The starting design was a 75-residue minibinder whose two helices, joined by a loop, lay along a bacterial four helix bundle protein.

Target sequence: MVLDIYKVASIFPKEEIYGLTSQLRRAAVSISSNIAEGACRSSDKELKYFMTIAMGSASEVDYQFLLSRDLGYVPASIYDETALRIIEIKKMLAGFIKQLKAEG

Starting binder sequence: DDEEEEEEEDEEEVKKQIKKQEKILKKLEKDKDDDSGGGYSSENRAVLIRLLKEAMELQRMQLSIADDILELLRN

Structure prediction before any mutation:
Amino acid sequence: MVLDIYKVASIFPKEEIYGLTSQLRRAAVSISSNIAEGACRSSDKELKYFMTIAMGSASEVDYQFLLSRDLGYVPASIYDETALRIIEIKKMLAGFIKQLKAEG
Amino acid sequence: DDEEEEEEEDEEEVKKQIKKQEKILKKLEKDKDDDSGGGYSSENRAVLIRLLKEAMELQRMQLSIADDILELLRN
């Protein structure tokens, strides 16, 4: 397993690694940025809209990190910790979005 | 090449977004002290603050991981 991780990291095309890290950065920042954008809005409708986008971003991060672990770029222990945090955030987003609907 | 240059531009944009997020979090925390019930409900605002803080902490972890992966390429 460790050998496979190093093998993938050392022979994988640089272009694909840069593409993956760019996607990881964009998706990770997108979660927080959309939450912040919603917080700047004055209506619950727009807040819900941005929380929904943030939920989509969280799902993309989940997928990109799963790929990163499977390709050997991220150790399983680091992935597991990050995955638990992503799950927690997705739960908070889902509950918040549902609460906003109930109030509207 | 083009990918490395694009990565540097992404890092600058990431820094801008983080600063913007921090400003917004500060505003949310100040408005939370106003328990008058105006604007967002105080409960919704508290959830929003927690959610943003959690997302920003995850963001820092993920950006650090991406940096570590890139460092392997540069070494």

All structures and outcomes here were computed rather than measured, with effects on binding inferred from the modelled interfaces.

Binder helix 1 made largely polar contacts with target S22, R25, R26, S33 and E37. Helix 2 supplied most of the nonpolar packing, running from target F96 and M92, past S32, to Y18. From the loop, binder Y40 reached target L47. Each candidate was built on the current lead, initially this design, and compared with it.

Q59Y reduced predicted binding and was dropped. In helix 2, the glutamine had rested against target V29, whereas the tyrosine lay against A28 and S32. The backbone of binder A55 and M56 lost its hydrogen bonds to target S32, which bonded to binder Q21 instead. The ring may have been a poor fit where the helices ran so close together.

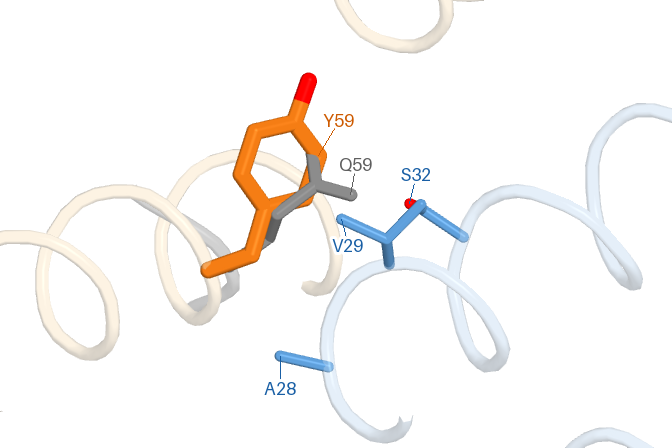
Q59Y beside target A28, V29 and S32, with the old side chain gray, the new one orange and target residues blue. Each close-up shows one of several predicted models, with close polar atoms joined by dashes; the text goes by what most predictions agree on, which may be fewer bonds.

L48A improved predicted binding and became the current lead. The leucine, early in helix 2, had touched target A39, L47, M51 and F96, and the alanine kept only F96. Nearby, binder N44 gained a hydrogen bond to target D44. Removing bulk plausibly let this end of the helix settle more comfortably, outweighing the lost packing.

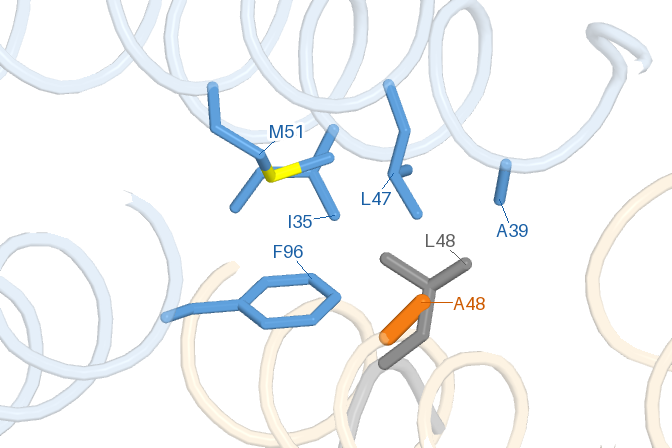
L48A with target I35, A39, L47, M51 and F96.

R50N+A55G left predicted binding unchanged and was not kept. In helix 2, the shorter asparagine gave up most of the arginine's contact with target M92. The glycine lost the alanine's packing against target S32 but retained the backbone hydrogen bond, which needs no side chain. Neither original side chain appeared essential.

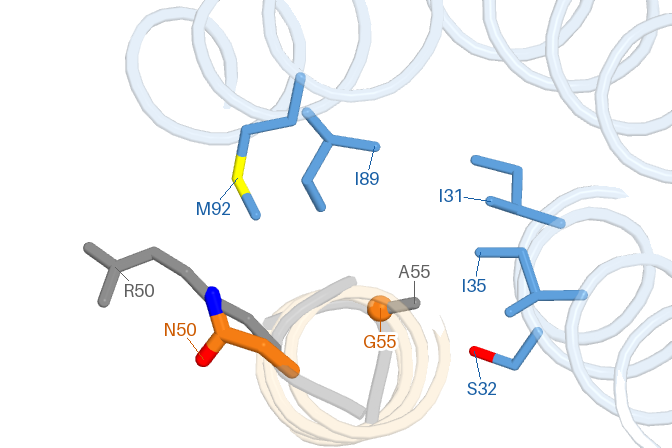
R50N+A55G with target S32, I35, I89 and M92.

L52M+Q62R was predicted to be harmless but offered no gain, so the lead stood. The methionine held on to target I35 and A36 but not S32. Further along helix 2, the arginine traded packing against target F65 for a salt bridge to target D62. The binder's backbone hydrogen bonds to target S32 also disappeared, so gains and losses may have cancelled.

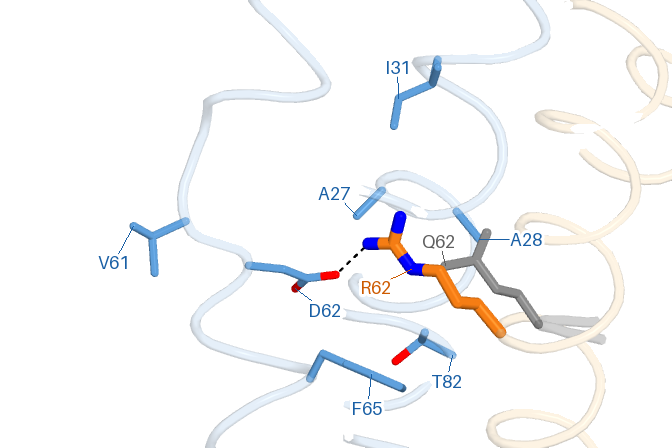
Q62R with target A28, D62 and F65.

With Q21H+M61R, computed binding stayed level, and the pair was set aside. The histidine in helix 1 reproduced the glutamine's hydrogen bond to target S33. In helix 2, the methionine had lain against target E81 and R85. The arginine paired with E81 but also brought its positive charge near R85, which probably offset the attraction.

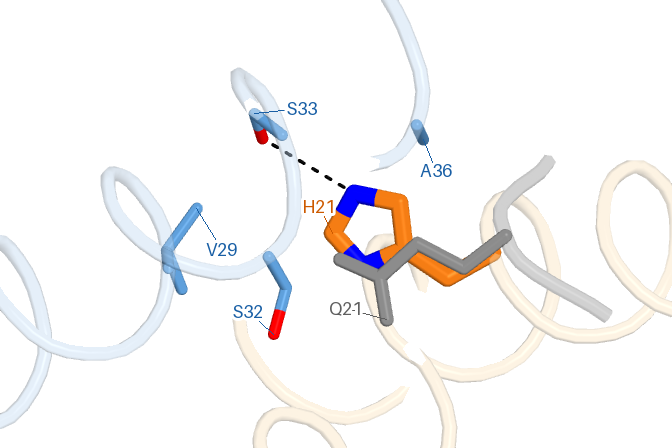
Q21H with target V29, S32, S33 and A36.

K27R made no difference to predicted binding and was not adopted. The lysine in helix 1 had no stable partner on the target, and the arginine only grazed target C40, consistent with a peripheral position.

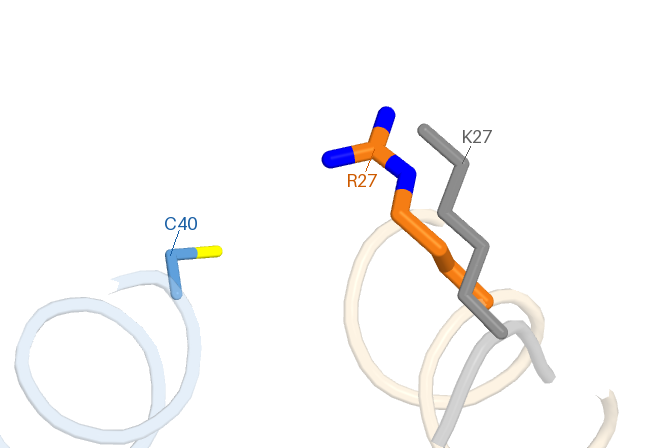
K27R near target C40.

Computed binding went down with Y40K+N44Q, which was discarded. The loop tyrosine had hydrogen-bonded to the backbone of target A39 and nestled against A39, S43 and L47, while the lysine found no lasting contact. At the start of helix 2, the asparagine had hydrogen-bonded to target D44 and Q99 and touched F96 and L100. The longer glutamine merely brushed that patch. Either loss could have caused the decline.

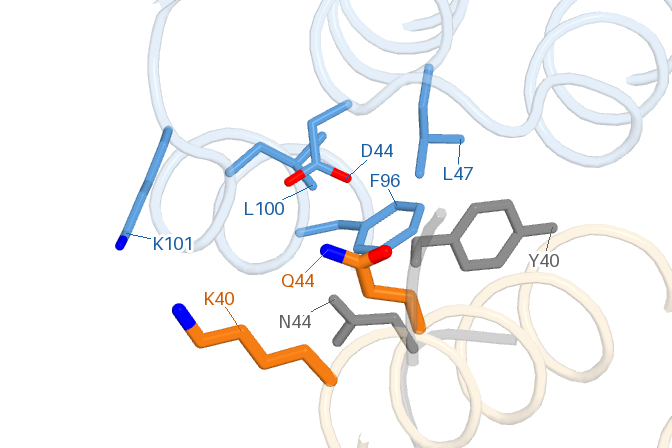
Y40K+N44Q with target D44, L47, F96 and L100, the old binder overlaid on the new pose.

G37Y was predicted to be neutral and was left out. Neither glycine nor tyrosine engaged the target from this loop position, so the added ring had nothing there to pack against.

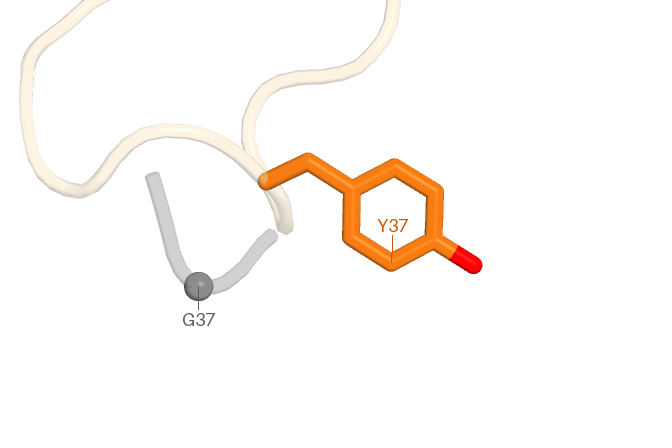
G37Y, with the old binder overlaid on the new pose and no target residue near enough to draw.

Predicted binding was unchanged by E57W+I69V, and the lead remained. In helix 2, the tryptophan leaned on target R85, which the glutamate had hardly reached. The smaller valine kept the isoleucine's contact with target T21 but lost target Y73. The changes may have balanced, or both may have mattered little.

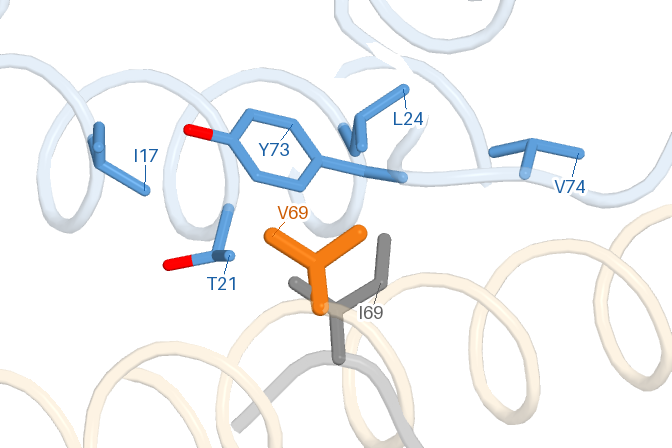
I69V with target I17, T21 and Y73.

Q17V+A66L did not move computed binding and was not retained. The valine in helix 1 still touched target V29 but could not replace the glutamine's hydrogen bond to S33. The leucine in helix 2 extended the alanine's contact with target R25 to L24, while binder I69 lost target T21. Packing seemed to have been redistributed without a net benefit.

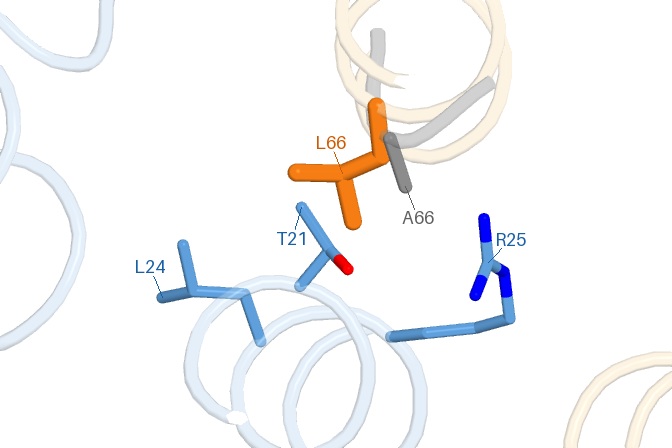
A66L with target T21, L24 and R25.

N44W+Q59N sharply reduced predicted binding and was rejected. The tryptophan spread over target L47, F96, Q99 and L100 but forfeited the hydrogen bonds to D44 and Q99. Binder N59 still touched target V29, although the neighbouring backbone bonds to target S32 were gone. Those bonds had also vanished with L52M+Q62R at no net cost, so they were unlikely to be the whole explanation. Both candidates that replaced binder N44 fared worse, suggesting that its polar contacts mattered, though neither isolated it.

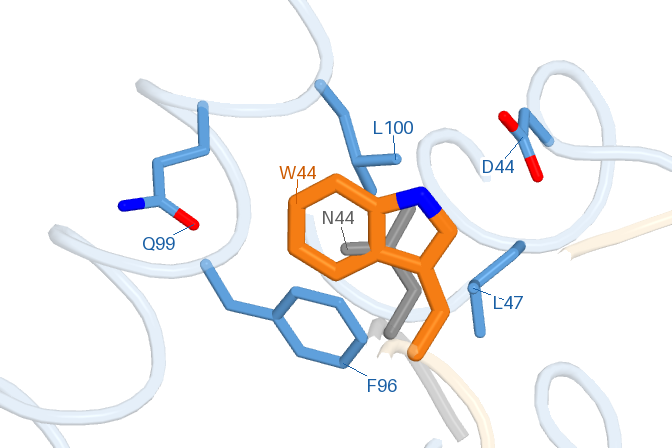
N44W with target D44, L47, F96, Q99 and L100.

E57I+L70W was predicted to be neither helpful nor harmful and was not kept. Binder position 57 stayed at the fringe of target R85. Late in helix 2, the tryptophan preserved the leucine's contact with target Y18 but lost T21, so its larger surface brought no new partner.

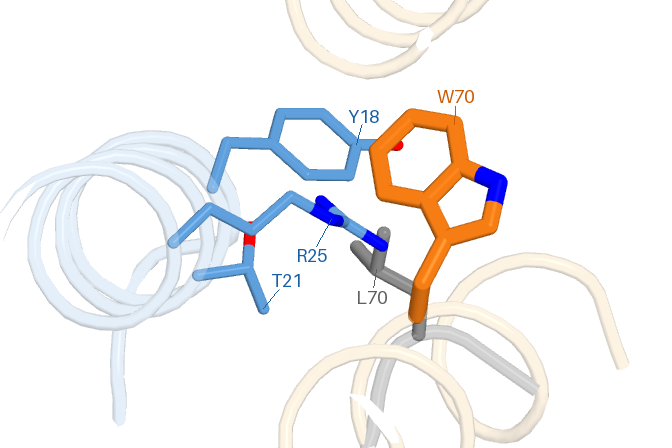
L70W with target Y18, T21 and R25.

Computed binding held steady with L73K, leaving the lead in place. Near the end of helix 2, the lysine still lay against target K14 and I17, and it exchanged contact with Y18 for a hydrogen bond to the backbone of target A9. Its long carbon chain probably stood in for part of the leucine.

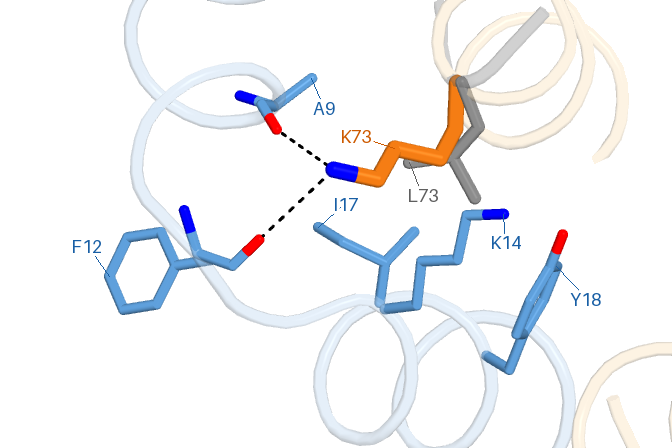
L73K with target A9, K14, I17 and Y18.

L70K+L73Y also left predicted binding unchanged and was not carried forward. The lysine loosened the packing against target Y18 and T21. The tyrosine left Y18, covered target P13, K14 and I17, and hydrogen-bonded to the K14 backbone. This end of helix 2 appeared to accept varied chemistry.

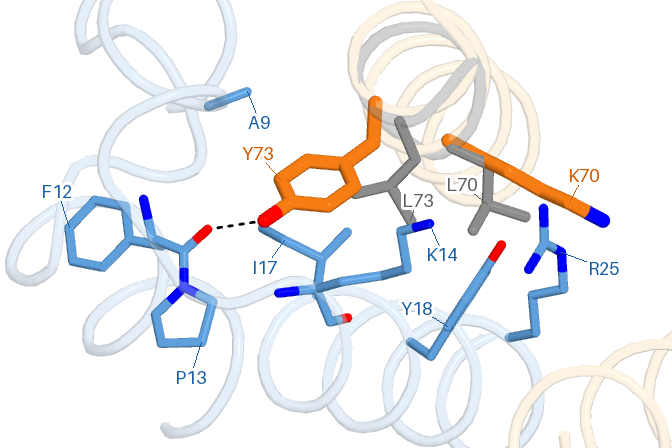
L70K+L73Y with target P13, K14, I17 and Y18.

Computed binding went up with E7Q+D10V, and both substitutions joined L48A in the current lead. In helix 1, the glutamate had rested on target Y18. The glutamine kept that contact and added hydrogen bonds to target T21 and S22, including the S22 backbone, as an amide can donate bonds that a carboxylate cannot. The aspartate had scarcely reached target S22, whereas the valine fitted against S22, R25 and R26. Binder E6 also gained a salt bridge to target R26. Neutral side chains apparently suited this patch despite its arginines, although the share of each substitution was not resolved.

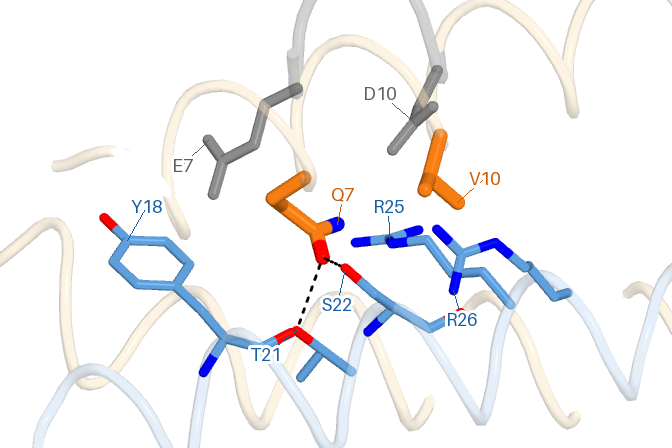
E7Q+D10V with target Y18, T21, S22, R25 and R26.

Against this new lead, E3L+E4S was predicted to be neutral and was passed over. At the start of helix 1, the leucine touched target E15 and Y18 just as the glutamate had. The serine lost the contact between binder E4 and target Y18, which therefore seemed dispensable.

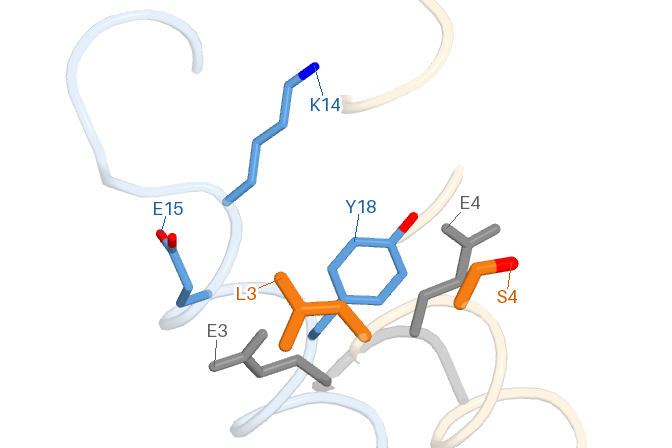
E3L+E4S with target K14, E15 and Y18.

V14A+A66L produced no change in predicted binding and was not adopted. The alanine in helix 1 kept the valine's contact with target R25 but lost V29, which binder L63 picked up. The leucine reached beyond target R25 to T21 and L24. As in its earlier pairing, A66L added packing without the candidate pulling ahead.

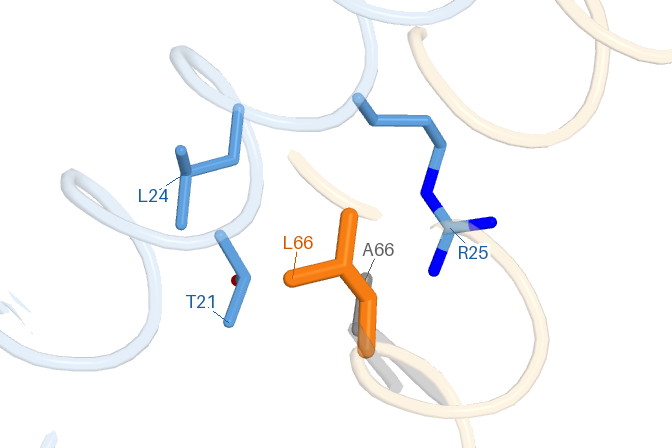
A66L beside target T21, L24 and R25.

The best design overall was E7Q+D10V+L48A, with predicted binding improved over the start and a confidently modelled interface.

Final binder sequence: DDEEEEQEEVEEEVKKQIKKQEKILKKLEKDKDDDSGGGYSSENRAVAIRLLKEAMELQRMQLSIADDILELLRN

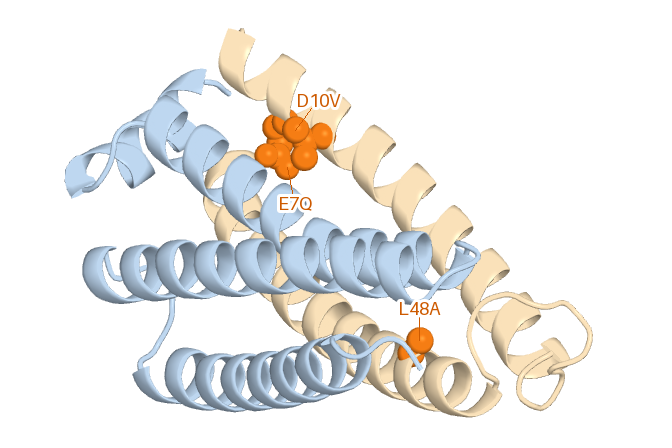
The final complex, with the target pale blue, the binder pale orange and the side chains of E7Q+D10V+L48A as orange spheres.

For this target, the predictions favored a small side chain at binder position 48, facing target F96, and a neutral amide at 7 together with a compact nonpolar residue at 10, around target S22. They also appeared to favor keeping binder Y40 and N44, an aromatic ring and a short hydrogen-bonding side chain near target L47 and D44. Binder L51, L52, L58 and I65 formed the nonpolar body of the interface, and E11 and D67 paired with target R25, although most of these went untested.

The changes to avoid were tyrosine at binder position 59 and the pairs Y40K+N44Q and, above all, N44W+Q59N. Changes at the outer ends of the binder's helices, and new salt bridges from its positions 61 and 62, were tolerated in the combinations tried but brought no predicted gain.